# Side-chain replacements in an antibody Fv against an EthD domain protein

The starting design is an antibody Fv that sits on a helical stretch of its target and on an adjoining loop and strand. The target is an EthD domain-containing protein from Eubacteriales, possibly a single domain of the full protein.

Target sequence: MVIFQIMYPYGEDRRFDIEYYLKSHLVNAKKLLGKACLKVEVTRGFKEFYQDTTPFFAFSARLVFENEETFFKAYTEDVDTFLMEDIPRFTDIAPVWQLEEIVYQETSI

Starting design: VH: EVQLVESGGGLVQPGGSLRLSCAASGFWIELFRIHWVRQAPGKGLEWLGEINPRFGITDYADSVKGRFTISADTSKNTAYLQMNSLRAEDTAVYYCARSSIFPLFGMFSYWGQGTLVTVSS VL: DIQMTQSPSSLSASVGDRVTITCRASQDISDGLAWYQQKPGKAPKLLIYSADTLRSGVPSRFSGSGSGTDFTLTISSLQPEDFATYYCQQYYSSPFTFGQGTKVEIK

A model of the two together, with the target as the first chain:
Amino acid sequence: MVIFQIMYPYGEDRRFDIEYYLKSHLVNAKKLLGKACLKVEVTRGFKEFYQDTTPFFAFSARLVFENEETFFKAYTEDVDTFLMEDIPRFTDIAPVWQLEEIVYQETSI
Amino acid sequence: EVQLVESGGGLVQPGGSLRLSCAASGFWIELFRIHWVRQAPGKGLEWLGEINPRFGITDYADSVKGRFTISADTSKNTAYLQMNSLRAEDTAVYYCARSSIFPLFGMFSYWGQGTLVTVSS
Amino acid sequence: DIQMTQSPSSLSASVGDRVTITCRASQDISDGLAWYQQKPGKAPKLLIYSADTLRSGVPSRFSGSGSGTDFTLTISSLQPEDFATYYCQQYYSSPFTFGQGTKVEIK
Repeated sequence: MVIFQIMYPYGEDRRFDIEYYLKSHLVNAKKLLGKACLKVEVTRGFKEFYQDTTPFFAFSARLVFENEETFFKAYTEDVDTFLMEDIPRFTDIAPVWQLEEIVYQETSI
Repeated sequence: EVQLVESGGGLVQPGGSLRLSCAASGFWIELFRIHWVRQAPGKGLEWLGEINPRFGITDYADSVKGRFTISADTSKNTAYLQMNSLRAEDTAVYYCARSSIFPLFGMFSYWGQGTLVTVSS
Repeated sequence: DIQMTQSPSSLSASVGDRVTITCRASQDISDGLAWYQQKPGKAPKLLIYSADTLRSGVPSRFSGSGSGTDFTLTISSLQPEDFATYYCQQYYSSPFTFGQGTKVEIK
């Protein structure tokens, strides 16, 4: 399984409209990505753990795909263009992106 | 709507300098790459260079390296081409173009309408 | 630098003809190739990217093929509005070089 990870770095006085993000940005992104996108998780950073201060990332999103091939087939130019052009509508934070592979997963009872 | 508008073209003498602007609207330039491309009258397209405005990273074609400088002002959503030591062979229409920051989509999906630079005595 | 060589430099064809334009890269560029259409006095317009992917809104009579070093743009049935100059461009490696162009004229 492959994860498309999007992370919005924390910054003092930065704007992130979580309501628009969930109700519009993600809805449209999932529509364009289609059934290739198996799962979406969005987290809000609230605390840097070691020093008990502001978080490294204000928000993060994880989009799960079966494999790299499935991801690149779904991530067309239209998807890329929508994601990049829509960012200013909900945040003034420039995100960072990476692809990740699940190398271990366990669910506690 | 996405738009790129070049400005600052005109007549300049050999050895002179000129600064072109590429004003963007409908997107934030720091989320994309901006390219400069020129076309001499009756000739083909020549890539001149690029900027990643978020990190200020530039690259140039050998034909203009050392004479041309690309910059950006993200607060004005505008990229610039500073042209120094101009020569007659620099006479061309100058375009700016946008590409994704992802190399897989490094093609130029949006172009401005161009601005004419004429270098003559 | 990667050189892009287009062939032919110009051609004349009738409405309804199948037109083929080729582009050769001096090195393997995988599928990092785009095709642009330019009409007189206008900016170039992206037609095809990744060698064979038609940009949204481009008529289906345009198609691209190839990978590595040899690439082809095909217009399956030439229309009067297809009178233009066509350019290939590699975006595999900087500097991002263009072919010399192919002028398509309608008889």

All structures and binding outcomes here come from prediction, not from experiment. Binder residues carry the prefix H: (heavy chain) or L: (light chain), and target residues carry none. Numbering is sequential along each chain and follows no antibody scheme.

In CDR-H1, H:W28, H:L31 and H:F32 cover a largely nonpolar surface around M84, I87, P88 and A94. From CDR-H2, H:R54 hydrogen-bonds to the target backbone at A94 and P95. CDR-H3 lays hydrophobic side chains against F72, Y75, E77, M84 and W97, while H:R98 forms a salt bridge with E85 and H:S100 hydrogen-bonds to D80. The light chain contributes the framework residue L:Y49, which rests on E77.

## Trial 1: H:L31V and H:F102G

Both replacements shrink a hydrophobic side chain. H:L31 in CDR-H1 touches I87 and A94, and H:F102 in CDR-H3 lies against Y75, D80, M84 and W97. Computed binding goes down sharply, so the starting design remains the running best.

H:V31 keeps I87 but trades A94 for M84, and H:G102 makes no lasting contact. H:S109 gains a hydrogen bond to E77. Glycine probably leaves a gap and loosens the loop, although the valine may share the blame.

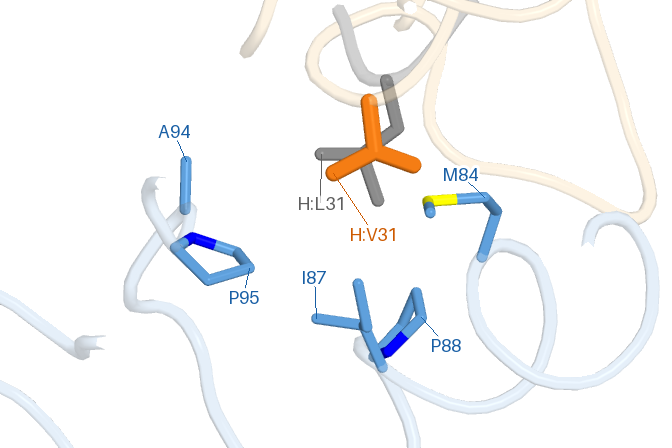
Close-up of H:L31V near M84, I87 and A94, with the old side chain in gray, the new one in orange and target residues in blue. In every panel, a dashed line is a polar contact in that particular model; the text goes by what most predictions agree on, which may be fewer bonds.

## Trial 2: H:F102L

The same phenylalanine, set among Y75, D80, M84 and W97, now becomes leucine with no other change. Computed binding stays about level, and the replacement is not adopted.

H:L102 retains only Y75. The ring's wider reach therefore seems dispensable when a medium-sized hydrophobic side chain takes its place.

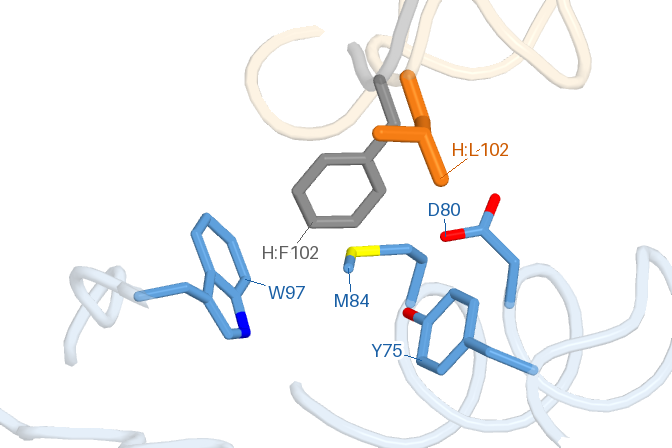
Close-up of H:F102L with Y75, D80, M84 and W97.

## Trial 3: H:S109Y

H:S109, near the end of CDR-H3, only grazes E77. Replacing it with tyrosine is predicted to weaken binding greatly, and the starting design stands.

The tyrosine lies against E77 and hydrogen-bonds to D78, so the contacts do not explain the loss. The bulky ring may disturb the base of the loop.

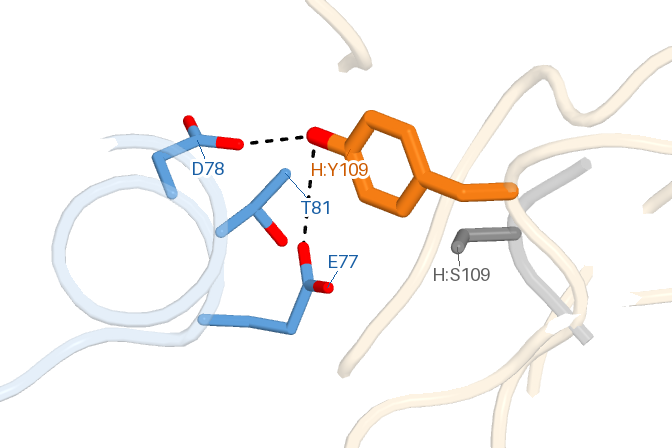
Close-up of H:S109Y with E77, D78 and T81.

## Trial 4: H:F32Y, H:R54Q and H:F105G

This trial alters all three heavy-chain CDRs. H:F32 rests on M84, H:R54 bonds to the backbone of A94 and P95, and H:F105 spans Y75, T76, E77 and D80. Computed binding goes down steeply, and the variant is dropped.

The prediction finds no reliable placement for the Fv, so new contacts cannot be read. Losing the H:F105 ring and shortening H:R54 could undermine both ends of the interface, but no replacement is tested separately.

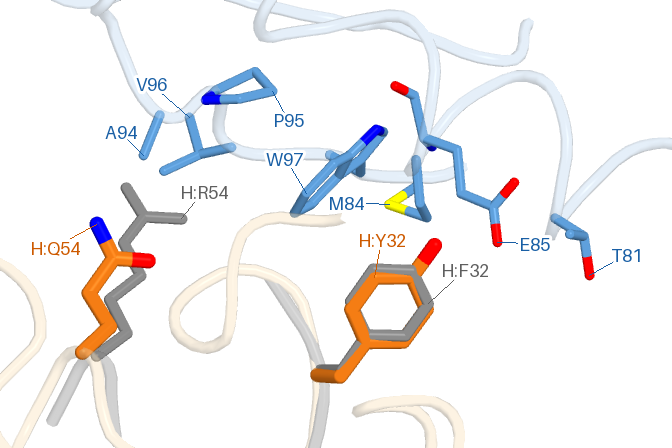
Close-up of H:R54Q and H:F32Y, with the variant laid onto the earlier design's pose, near M84, E85, A94 and P95.

## Trial 5: H:R54Y, H:I101L and H:L104R

H:R54 contacts A94 and bonds to the backbone there and at P95. In CDR-H3, H:I101 touches W97 and H:L104 touches F72. Together the replacements are predicted to strengthen binding, and this variant becomes the running best.

H:Y54 keeps a hydrogen bond to the P95 backbone and lies against both A94 and W97. H:L101 reaches M84 as well as W97, and H:R104 stays on F72. H:L31 also picks up M84, and H:F32 picks up E85. Fuller coverage of the nonpolar surface around M84 and W97 may explain the gain, which belongs to the set as a whole.

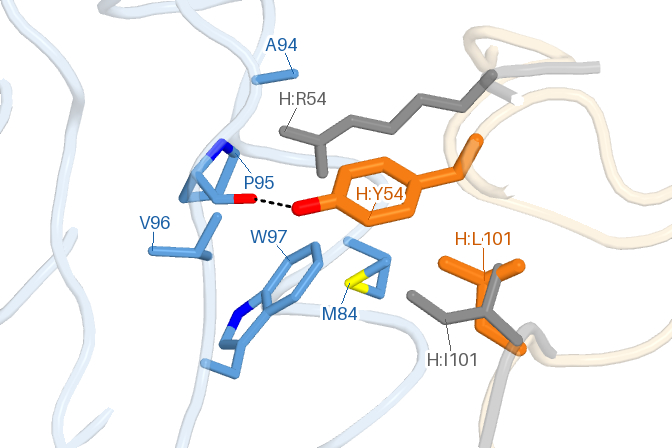
Close-up of H:R54Y and H:I101L with M84, A94, P95 and W97.

## Trial 6: H:Y54P and H:S100V

Both positions supply hydrogen bonds: H:Y54 to the P95 backbone, alongside its contacts with A94 and W97, and H:S100 to D80. With proline and valine in their places, computed binding goes down by a wide margin. The trial 5 design is kept.

H:P54 has no stable hold on the target. H:V100 presses against E77, D80 and T81, a polar patch that probably suits a hydroxyl better. The H:L101 backbone gains a hydrogen bond to D80, but H:L101 loses M84 and H:F105 loses D80. Either replacement could drive the decline.

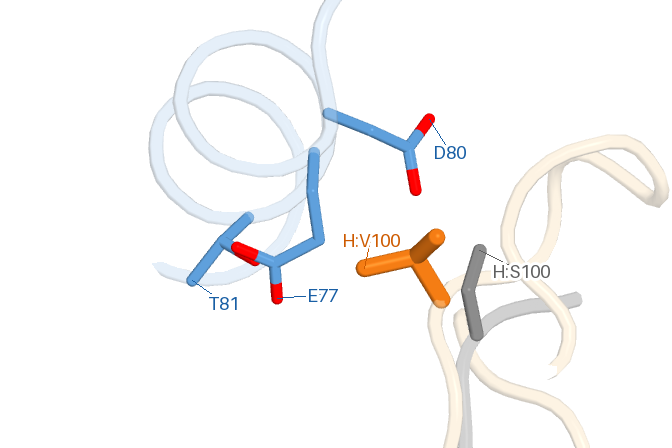
Close-up of H:S100V with E77, D80 and T81.

## Trial 7: H:L101V and H:F105L

Two CDR-H3 side chains become smaller: H:L101, which touches M84 and W97, and H:F105, which covers Y75, T76, E77 and D80. Computed binding is essentially unchanged, and neither replacement is carried forward.

H:V101 only brushes M84, and H:L105 gives up E77. H:Y54 loses W97 and its P95 hydrogen bond, and H:F32 loses E85. New contacts may offset these losses: H:Y54 with V96, H:L31 with A94 and H:F102 with F4.

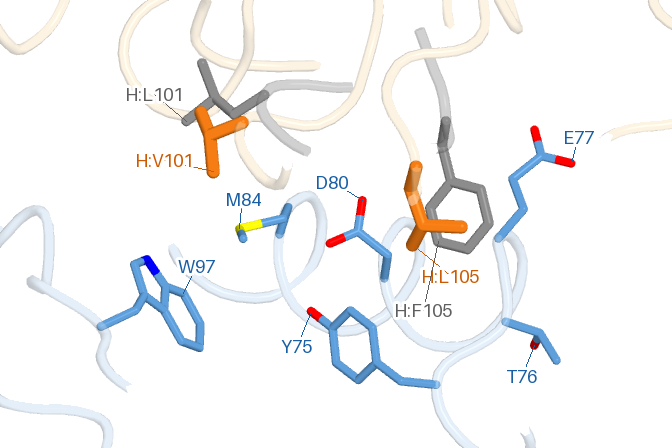
Close-up of H:F105L and H:L101V with Y75, T76, E77, D80, M84 and W97.

## Trial 8: H:N52I

H:N52 in CDR-H2 has no consistent contact with the target. When it becomes isoleucine, computed binding goes up, and the replacement joins the running best.

H:I52 does not engage the target either, while H:L31 loses M84 and H:F32 loses E85. The contacts thus offer no explanation. One possibility is that isoleucine steadies the loop carrying H:Y54.

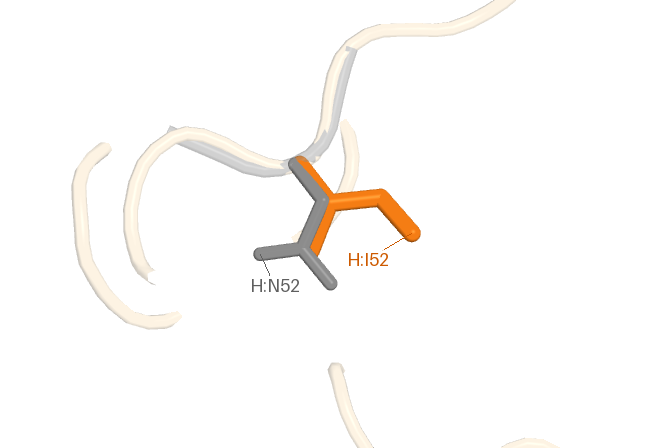
Close-up of H:N52I, with no target residue near enough to be drawn.

## Trial 9: H:L31W, H:S100A and H:F105W

Tryptophan replaces both H:L31, which touches I87, and H:F105, which covers Y75, T76, E77 and D80. Alanine removes the H:S100 hydroxyl that bonds to D80. The combination is predicted to weaken binding severely, leaving the trial 8 design in place.

No dependable pose emerges. Crowding by the larger rings and loss of the hydrogen bond are both plausible causes.

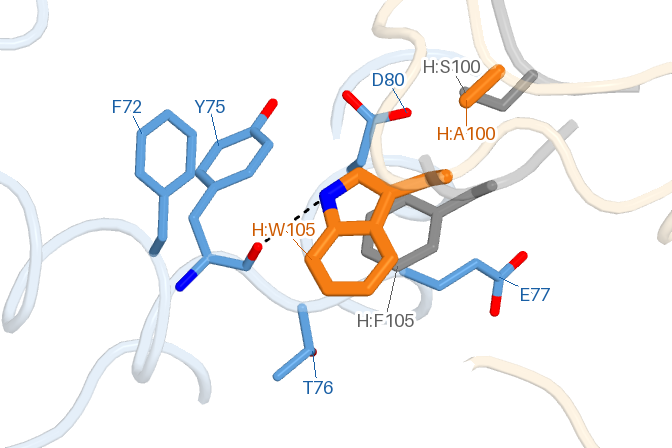
Close-up of H:F105W and H:S100A with F72, Y75, T76, E77 and D80.

## Trial 10: H:M107F

H:M107 in CDR-H3 leans on E77. Phenylalanine here leaves computed binding about where it was, so methionine is retained.

H:F107 makes the same contact. Either nonpolar side chain can apparently lie along the glutamate, and the ring adds no new partner.

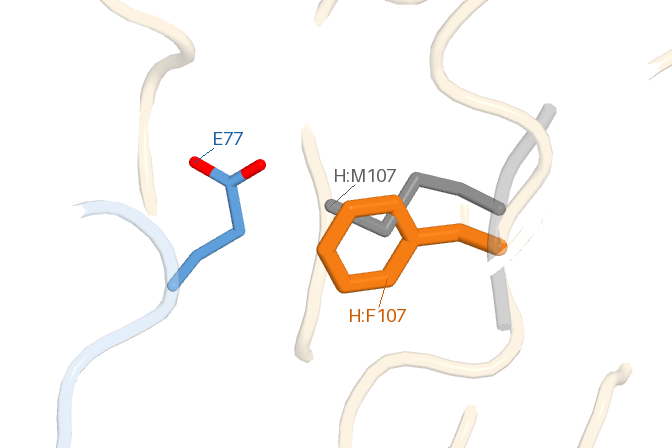
Close-up of H:M107F with E77.

## Trial 11: H:F32L, H:L101I and H:F105K

H:F32 touches M84, and H:L101, here returned to isoleucine, touches M84 and W97. H:F105 lies over Y75, T76, E77 and D80. Computed binding goes down, and the running best is unchanged.

H:L32 keeps M84, while H:I101 keeps only W97. H:K105 turns to F72 and hydrogen-bonds to the backbone of F72 and Y75. H:V2 meets E85, and H:F27 and H:L31 meet M84, but the H:R98 salt bridge is lost, as are the H:Y54 contacts with P95 and W97. The Fv seems to settle into a shifted, less favorable position.

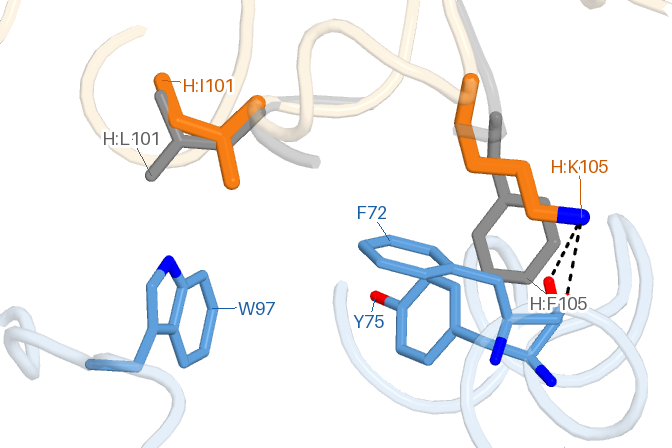
Close-up of H:F105K and H:L101I, with the old binder laid onto the new pose, near F72, Y75 and W97.

## Trial 12: H:F32Y and H:Y54V

H:F32, on M84, gains a hydroxyl. H:Y54, which bonds to the P95 backbone and lies against W97, becomes valine. The pair is predicted to weaken binding substantially and is discarded.

H:Y32 still touches M84 and H:L31 gains A94, but H:V54 merely grazes A94. The short side chain is the likelier cause, consistent with proline in trial 6. However, H:F32Y also appears in the large loss of trial 4 and cannot be cleared.

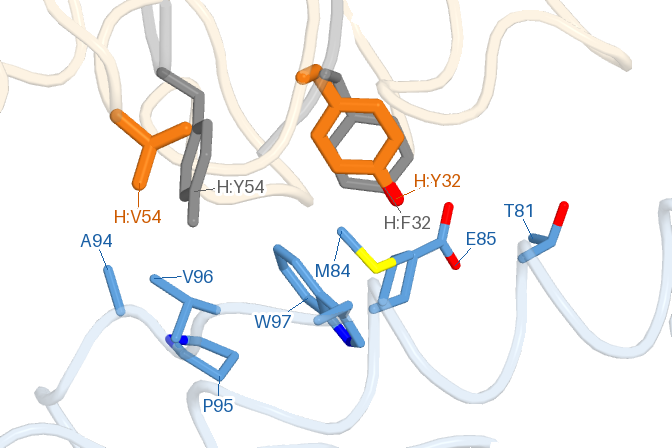
Close-up of H:F32Y and H:Y54V with M84, E85, A94, P95 and W97.

## Trial 13: H:F105L

This time leucine alone replaces the ring that covers Y75, T76, E77 and D80. Computed binding goes down, so phenylalanine stays.

H:L105 loses E77, which instead forms hydrogen bonds with H:S109 and, through its backbone, with L:Y49. H:Y54 shifts from P95 and W97 to V96, and H:L101 loses M84. The ring may help set the position of the whole interface. The same replacement makes little difference in trial 7, alongside H:L101V and before H:N52I, so its cost appears to depend on context.

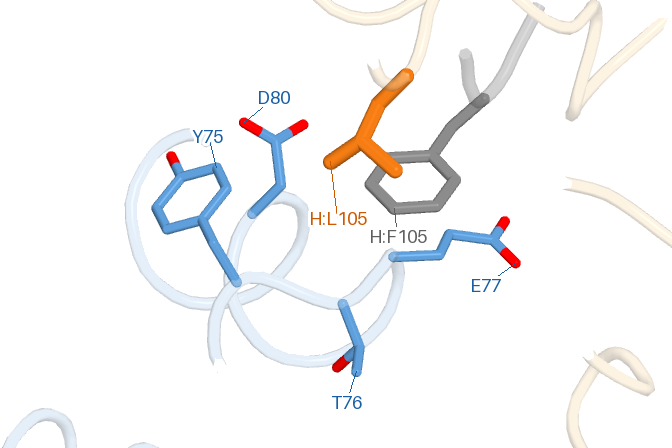
Close-up of H:F105L with Y75, T76, E77 and D80.

## Trial 14: H:W28N and H:F105Y

In the running best, H:W28 of CDR-H1 spreads over I87, P88, D92, I93 and A94, and H:F105 holds its usual patch at Y75, T76, E77 and D80. The two replacements are predicted to weaken binding and are not kept.

H:N28 makes only a glancing contact with P88. H:Y105 preserves the phenylalanine's contacts and adds hydrogen bonds to the backbone of Y75 and E77. This points toward loss of the broad tryptophan surface as the cause, though neither replacement is isolated.

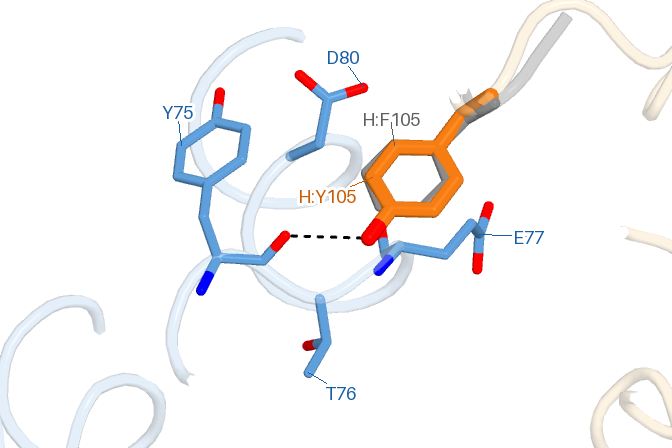
Close-up of H:F105Y with Y75, T76, E77 and D80.

## Trial 15: H:E30L and H:F102L

H:E30 in CDR-H1 scarcely reaches A94, and H:F102 now lies against F72 and Y75. With leucine at both positions, computed binding goes up, and the variant becomes the running best.

H:L30 remains peripheral, and H:L102 keeps only Y75. H:R104 gains a hydrogen bond to the Y75 backbone, while H:L101 loses W97. Removing a negative charge near this acidic surface may help, and the smaller H:L102 may give the arginine room. H:F102L is neutral in trial 2, but on a different background, so the credit cannot be divided.

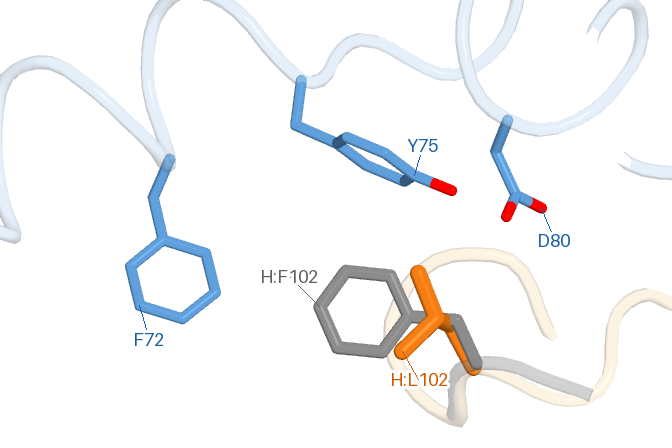
Close-up of H:F102L with F72, Y75 and D80.

## The final design

The trial 15 design is the best overall, carrying H:E30L, H:N52I, H:R54Y, H:I101L, H:F102L and H:L104R. Its interface is modelled with confidence, and its computed binding is far above that of the starting design.

Final design: VH: EVQLVESGGGLVQPGGSLRLSCAASGFWILLFRIHWVRQAPGKGLEWLGEIIPYFGITDYADSVKGRFTISADTSKNTAYLQMNSLRAEDTAVYYCARSSLLPRFGMFSYWGQGTLVTVSS VL: DIQMTQSPSSLSASVGDRVTITCRASQDISDGLAWYQQKPGKAPKLLIYSADTLRSGVPSRFSGSGSGTDFTLTISSLQPEDFATYYCQQYYSSPFTFGQGTKVEIK

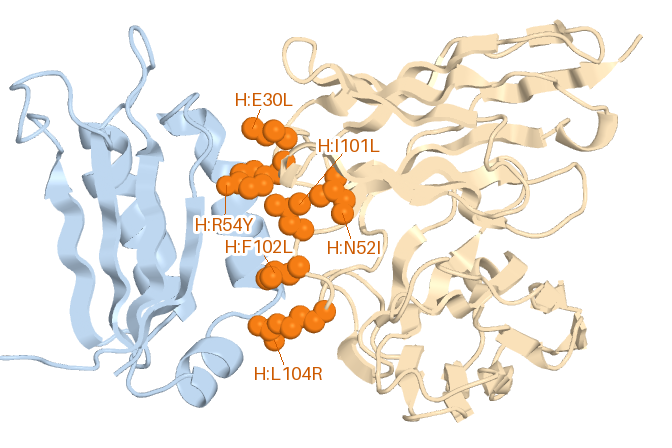
The whole final complex, with the target in pale blue, the binder in pale orange and the side chains that differ from the start as orange spheres.

## What this target wants from a binder

The predictions favor broad hydrophobic coverage with aromatic residues spread across the site: H:W28 over I87 and the D92 to A94 loop, H:Y54 against W97 and the P95 backbone, and H:F105 over Y75 to E77 and D80. Between them, H:L31 covers I87, H:F32 and H:L101 cover M84, and leucine suffices at H:102 against Y75. Methionine and phenylalanine serve about equally at H:107.

The favored design also pairs polar groups with specific partners: H:R98 with E85, H:S100 with D80, and H:R104 with the backbone of F72 and Y75. Isoleucine is preferred to asparagine at H:52 despite making no steady contact.

The predictions argue against tyrosine at H:109 and, in the later background, leucine at H:105. Evidence from combined replacements also discourages short side chains at H:28 or H:54, glycine at H:102 or H:105, loss of the H:S100 hydroxyl, and tryptophan at H:31 or H:105. Extra contacts alone are no guarantee of stronger predicted binding.